The target, a histidine phosphatase family protein from Chloroflexota, had this sequence: MKILFVRHAETDWNKANRFQGIIDIDISEHGQHQANLLSEYLYKQIPDINKIYTSPLKRTKHTAMLVAKKFNLNITPLDSLIEYSVGVFAGKNIDEMTTNDQYQDTYEDFMKENNWNLVPAAEKFDSRYQRAIKALQTIFNDSDKDSCILVVSHGGFMQTLISVLLGSKRVWGFQTNNTGIYEFSIEENNIQLSDEGEWIYKQDDYIALNPKKWSIIRFNDVAHLKERE

The starting binder was a nanobody (VHH) of 121 residues: QVQLQESGGGLVQPGGSLRLSCAASGRIDSDGAVSWFRQAPGKEREFVATAALSVNFKFYADSVQGRFTVSRDNAKNTVYLQMNSLKPEDTAVYYCAIRSEDEKDDYGMYWGQGTQVTVSS

Here is the predicted structure of the unmutated complex.
Amino acid sequence: MKILFVRHAETDWNKANRFQGIIDIDISEHGQHQANLLSEYLYKQIPDINKIYTSPLKRTKHTAMLVAKKFNLNITPLDSLIEYSVGVFAGKNIDEMTTNDQYQDTYEDFMKENNWNLVPAAEKFDSRYQRAIKALQTIFNDSDKDSCILVVSHGGFMQTLISVLLGSKRVWGFQTNNTGIYEFSIEENNIQLSDEGEWIYKQDDYIALNPKKWSIIRFNDVAHLKERE
Amino acid sequence: QVQLQESGGGLVQPGGSLRLSCAASGRIDSDGAVSWFRQAPGKEREFVATAALSVNFKFYADSVQGRFTVSRDNAKNTVYLQMNSLKPEDTAVYYCAIRSEDEKDDYGMYWGQGTQVTVSS
Repeated sequence: MKILFVRHAETDWNKANRFQGIIDIDISEHGQHQANLLSEYLYKQIPDINKIYTSPLKRTKHTAMLVAKKFNLNITPLDSLIEYSVGVFAGKNIDEMTTNDQYQDTYEDFMKENNWNLVPAAEKFDSRYQRAIKALQTIFNDSDKDSCILVVSHGGFMQTLISVLLGSKRVWGFQTNNTGIYEFSIEENNIQLSDEGEWIYKQDDYIALNPKKWSIIRFNDVAHLKERE
Repeated sequence: QVQLQESGGGLVQPGGSLRLSCAASGRIDSDGAVSWFRQAPGKEREFVATAALSVNFKFYADSVQGRFTVSRDNAKNTVYLQMNSLKPEDTAVYYCAIRSEDEKDDYGMYWGQGTQVTVSS
């Protein structure tokens, strides 16, 4: 099977460098252009996409709908794919918390280590990790060897999703461009993701360790954004 | 611009229940979220619960998980906090809060006036 992850297209708050979290900002006019380029590129390069999951937020659903239209597919919203809450930082500038805010000290501490557990009303790291497990369990339980699945999600949460897919207990940080594409090939049948985040065979709970069957094909591929040069 | 008013607080025995209401005087941005916070005497204000307004996403502080539930009534422009199995440590002034829609105040938080909850035998 193949599984692809795509970050939603640009929003005005991406352009303004503001925290979004669970705030339901839709894609901008420029974001719609990015999503159309993505749709054309995916149809040309990966025409065998046959299922689309999306976060329930407007920016991810809208991006997913533009791809789904090109493929003549439906989209399946999945609540566990939502971006993590950024709590009291929603709407604030990411590089600069500029003013007389009662959370100024919290922001300064956050900026030292990016520790979301310090931020009131933000989703804690453990909650994000468990949601990522649940999302992948749902997706893989509905898949077979012929599945080619597109997952449209968010820059922050995709770091956790991809880390869990790779079997990592550590959440890896990596750059996620709007409409950036991540593609994985998984040539295993009869596997499941455990509640502890382990990829195991269903019959005997043996850990799936074969690197010839698990491949990274694309990682933040943005070639569709550069085709107009 | 949006004014928030909490209600439904009061005195209750341990193990009892209360339902708090957060009513808005203007339109609430359907793209946003409503959060509940509480502050006990001599303590810092702490997070209780958050609900997204456009989607079915909610999360809770560990101390209230499984006992408290957030809901809303879109027709009444109101968000509720159902508090079950109340404990003395739940005694606090409860506030609802919403993000400003105004870039001029850098999308700051608007707070209600608060409602007192007292859990005592």

The site lay mostly on target loops. It combined hydrophobic residues such as Ile22, Ile23, Leu57 and Ile82 with a stretch from Pro120 to Lys124 and with charged residues such as Asp24, Lys58 and Asp79. The nanobody met it with its three binding loops, CDR1, CDR2 and CDR3, and with part of its framework. Residues are numbered sequentially along each chain, without an antibody numbering scheme.

Every structure and binding outcome here was computed, and nothing was measured. Each variant was made from and compared with the best design up to that point, called the template.

When N56V and F57A were made together in CDR2, the nanobody was predicted to bind far worse. Its Asn56 had only grazed target Asp79, whereas Phe57 had rested against target Ile22, Ile82 and Arg131. The variant could not be placed reliably on the target, so its new contacts were unknown. Trading an aromatic ring for a methyl group probably cost useful packing, but the effects of the two mutations could not be separated.

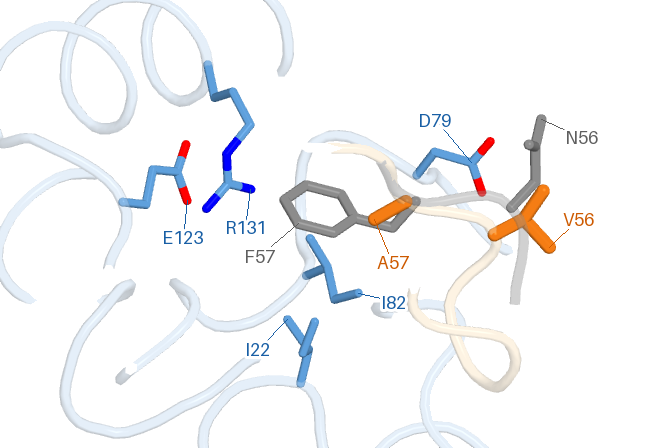
N56V and F57A are laid onto the template's pose near target Ile22, Asp79, Ile82 and Arg131, with old side chains gray, new ones orange and target residues blue. Only one of the repeated predictions is pictured each time, with dashes for its possible hydrogen bonds; the text counts only contacts that most of the models share.

Modeling suggested that G32Y in CDR1 with D106Y in CDR3 greatly loosened binding. The binder's Gly32 had been at the edge of target Ile23, while Asp106 had formed a salt bridge with target Arg18 and a backbone hydrogen bond with Lys92. No dependable pose emerged. Crowding where glycine had been, or loss of the salt bridge, could each have contributed.

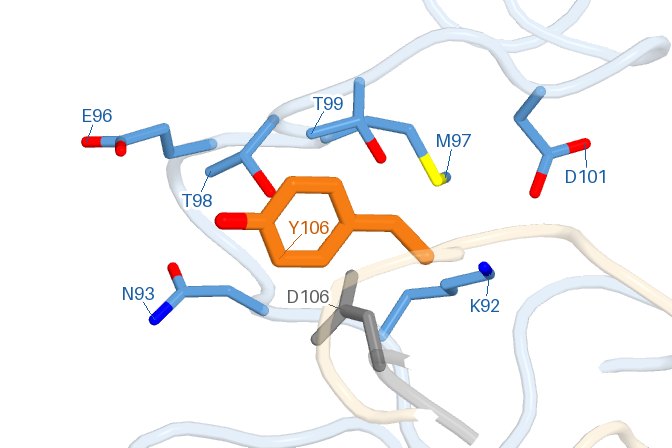
D106Y is laid onto the template's pose, with target residues including Lys92, Asn93 and Glu96.

The CDR1 mutation D31E was assessed next, and it underperformed the template in predicted binding. Asp31 had made a salt bridge with target Lys58 and a backbone-to-backbone hydrogen bond with target Asp24, lying against that residue despite their like charges. Glutamate kept the charge and added a methylene group, yet the binding geometry became uncertain. The old contacts did not explain why.

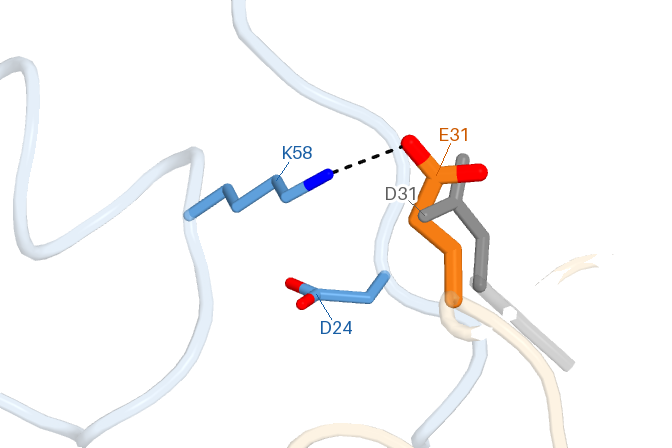
D31E is shown with target Asp24 and Lys58.

With D31N and the CDR2 mutation S54A, the nanobody was expected to bind worse. Asparagine removed the negative charge near target Asp24, but also the means to form a salt bridge with Lys58. Alanine lacked the hydroxyl of Ser54, which had been hydrogen-bonded to Asp24. The lost polar contacts may have outweighed any relief from repulsion, though without a trustworthy pose or separate tests neither mutation could be blamed.

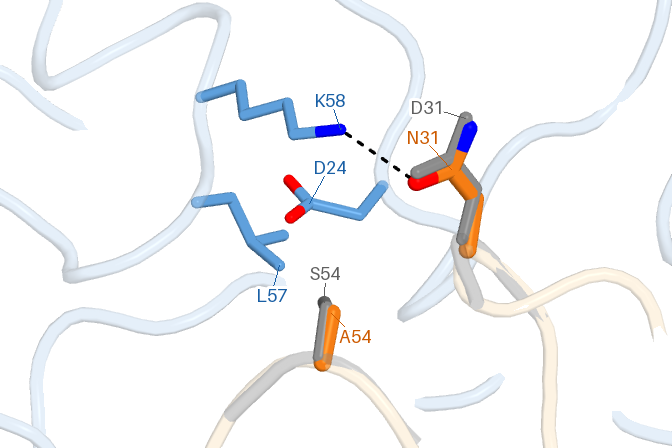
D31N and S54A are shown with target Asp24, Leu57 and Lys58.

The calculation indicated that N56H weakened binding by a wide margin. The binder's Asn56 had made only marginal contact with target Asp79, and the histidine variant had no well-defined placement. So slight a contact did not account for so large a loss.

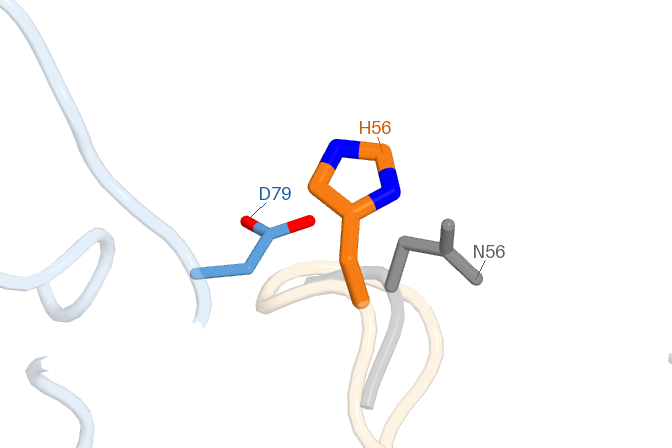
N56H is laid onto the template's pose beside target Asp79.

When V55H was made in CDR2, predicted binding was far worse. Val55 had nestled against target Pro56 and Leu57, a nonpolar surface well matched to a small aliphatic side chain. The larger, more polar histidine probably fitted that surface poorly, although no reliable complex was available to confirm it.

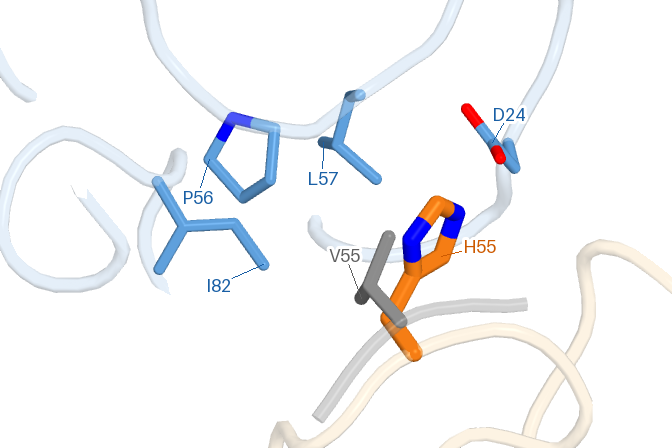
V55H is laid onto the template's pose among target Asp24, Pro56, Leu57 and Ile82.

On assessment, A33I in CDR1 fell far below the template in computed binding. Ala33 had set its methyl group against target Ile22, and with isoleucine the pose was unresolved. A larger hydrophobic side chain helps only where there is space to fill, and here there may have been none.

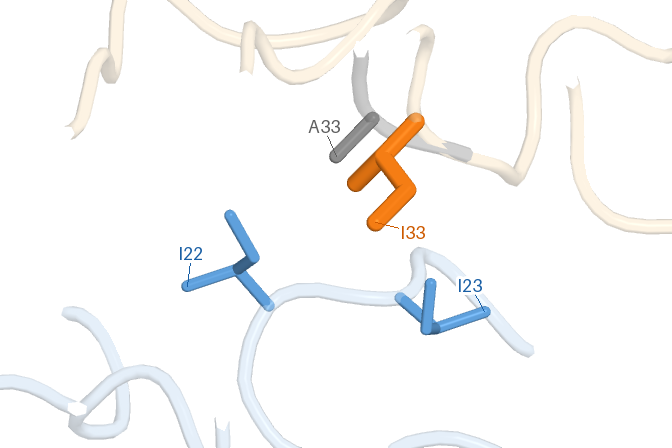
A33I is shown with target Ile22 and Ile23.

Modeling suggested that S35T, also in CDR1, loosened binding sharply. Ser35 had just brushed target Ala121, and the threonine variant could not be positioned with confidence. The contacts offered little explanation, although the added methyl group might have disturbed the nanobody's own packing. The starting design remained the template.

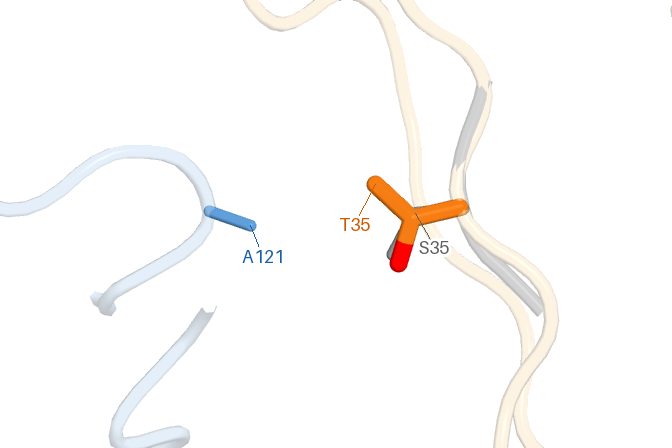
S35T is laid onto the template's pose beside target Ala121.

When R99V was made in CDR3, the nanobody was predicted to bind better. Arg99 had lain against target Trp13 and Ala90 without forming a salt bridge to the target, whereas Val99 met target Ile23. Its neighbors shifted too: binder Tyr107 gave up its contact with target Arg18 and gained one with Ile23, and binder Met109 reached target Val88. A compact, uncharged side chain apparently let the loop settle onto this hydrophobic patch. The variant became the template.

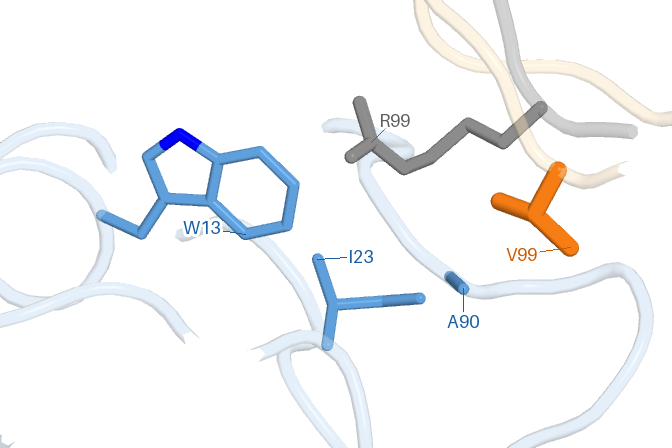
R99V is shown with target Trp13, Ile23 and Ala90.

Against that template, F57Q was computed to bind far more weakly. The binder's Phe57 had spread its ring across target Ile22, Ile82 and Arg131, and the glutamine variant gave no credible pose. Glutamine can form hydrogen bonds, but its flexible polar chain was probably a poor substitute for a flat ring beside the isoleucines.

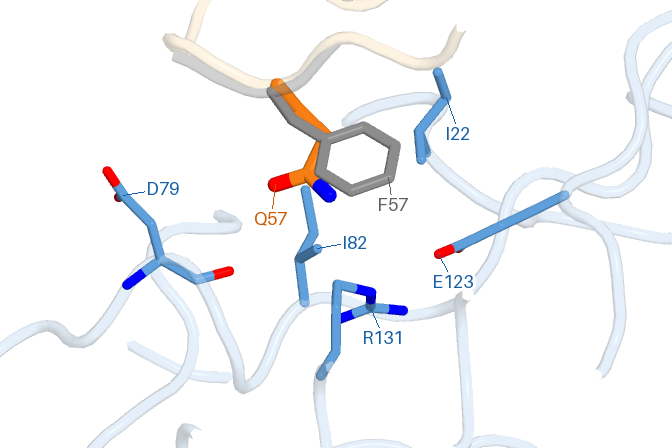
F57Q is laid onto the template's pose near target Ile22, Ile82, Glu123 and Arg131.

The prediction for T50V in CDR2 pointed to much looser binding. Thr50 had been only lightly in touch with target Ile22 and Ala121, and the variant's placement was uncertain. Valine has nearly the shape of threonine, so the hydroxyl may have mattered, perhaps within the nanobody itself. The target contacts alone gave no answer.

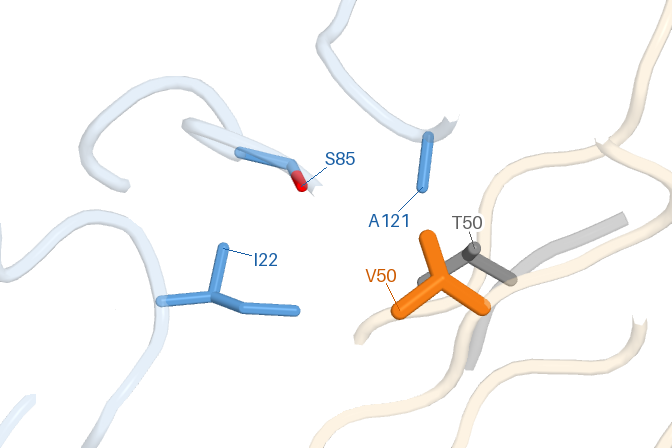
T50V is shown with target Ile22, Ser85 and Ala121.

With F57T, the nanobody was expected to bind far worse. No reliable complex was obtained, but threonine was probably too short to cover target Ile22, Ile82 and Arg131 as phenylalanine had. Together with the glutamine result, this suggested that the position needed its ring.

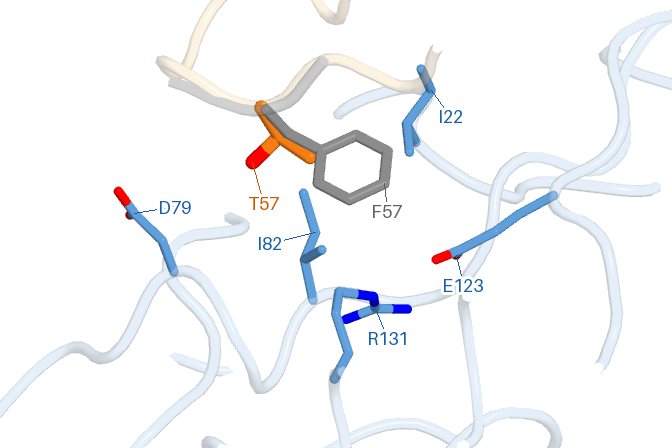
F57T is shown with target Ile22, Ile82, Glu123 and Arg131.

F57Y was assessed, and it outperformed the template in predicted binding. Tyr57 kept the contacts with target Ile22 and Ile82, left Arg131, and came against Ser85 and Glu123, forming hydrogen bonds with Glu123 and the Ser85 backbone. Nearby, binder Val55 gained contact with target Ile82, and binder Asn56 formed a hydrogen bond with target Asp79. Tyrosine seemed to preserve the aromatic packing while adding a hydroxyl where polar partners were available. The template now carried R99V and F57Y.

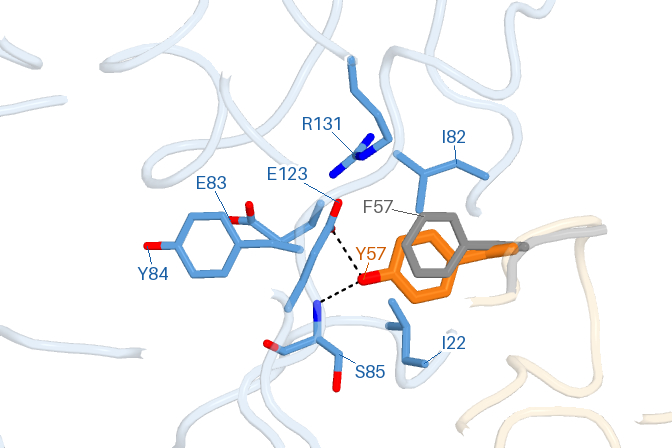
F57Y is shown with target Ile22, Ile82, Ser85, Glu123 and Arg131.

The modeled complex suggested that A52V in CDR2 greatly loosened binding. Valine touched target Ile22 as alanine had, but binder Val55 lost its hold on target Leu57 and Ile82. Binder Tyr57 gained contact with target Asp79, and binder Asp31 no longer held its charge close to target Asp24, yet these changes did not compensate. The extra bulk probably pushed part of CDR2 off its hydrophobic seat, and Ala52 was retained.

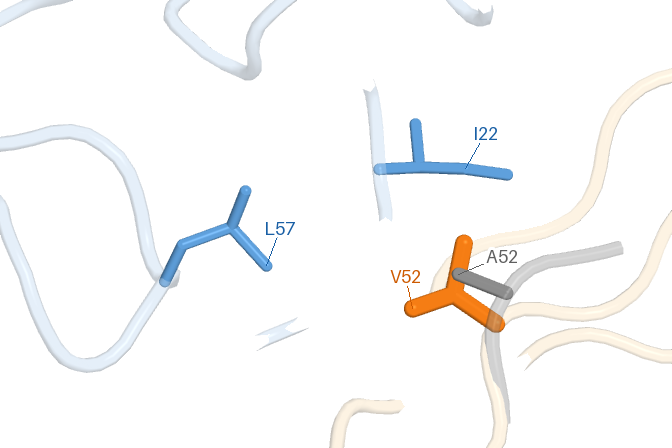
A52V is shown with target Ile22 and Leu57.

When D31R in CDR1 and F59Y in CDR2 were made together, the nanobody was predicted to bind better. Arg31 kept the backbone hydrogen bond and packing with target Asp24 and added contact with Ile25. The like-charge pairing with Asp24 disappeared, as did the salt bridge with Lys58. Binder Phe59 had lain against target Ser85, Ala121, Ala122 and Glu123, whereas Tyr59 lay along Ala122, Glu123, Lys124 and Ser127 and hydrogen-bonded to the Lys124 backbone. Relief of repulsion and the new hydrogen bond were both plausible benefits, but neither mutation was tested alone. Both were carried forward.

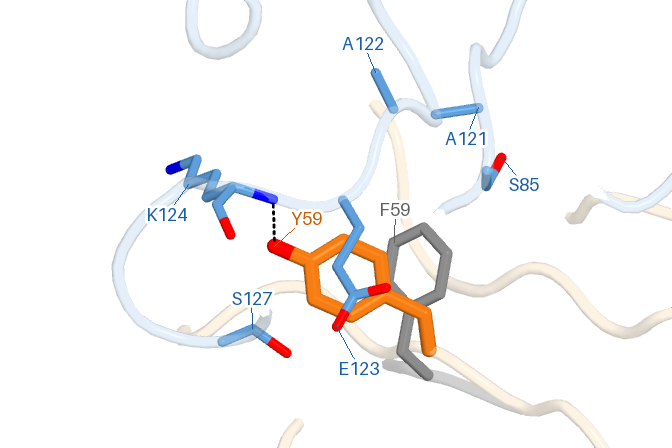
F59Y is shown with target Ser85, Ala121, Ala122, Glu123, Lys124 and Ser127.

The best design overall combined D31R, F57Y, F59Y and R99V. Its interface was modeled with confidence, and it was predicted to bind far better than the starting nanobody.

Its sequence was: QVQLQESGGGLVQPGGSLRLSCAASGRIDSRGAVSWFRQAPGKEREFVATAALSVNYKYYADSVQGRFTVSRDNAKNTVYLQMNSLKPEDTAVYYCAIVSEDEKDDYGMYWGQGTQVTVSS

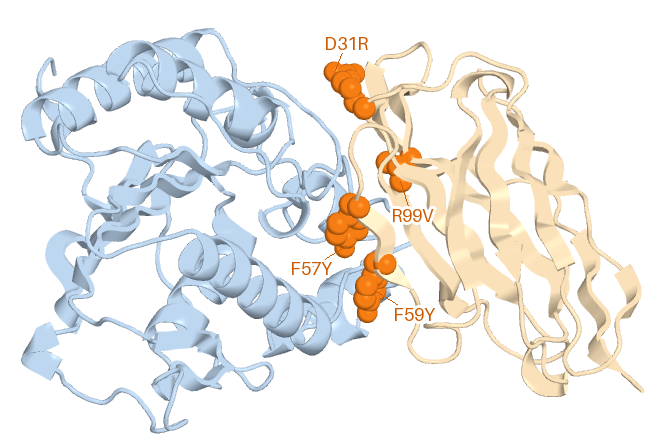
The whole final complex is shown with the target pale blue, the binder pale orange and the side chains that differ from the start as orange spheres.

For this target, the predictions favored a close hydrophobic fit supported by hydrogen bonds, much of it supplied by CDR2. Binder position 57 called for an aromatic ring against target Ile22 and Ile82, with tyrosine preferred, apparently because it also reached Ser85 and Glu123. Position 99 did better with a compact nonpolar side chain by target Ile23, accompanied by binder Tyr107 and Met109. Arginine at 31 and tyrosine at 59 were favored as a pair. Around them, the best design kept alanines at 33 and 52 against target Ile22, valine at 55 on target Pro56, Leu57 and Ile82, and the small polar Ser54 and Asn56 bonded to target Asp24 and Asp79, respectively.

The predictions argued against removing the ring at 57, enlarging either alanine, placing histidine at 55 or 56, or lengthening the acid at 31. Even the conservative S35T and T50V fared badly, so light contact with the target was no sign that a position was free to change.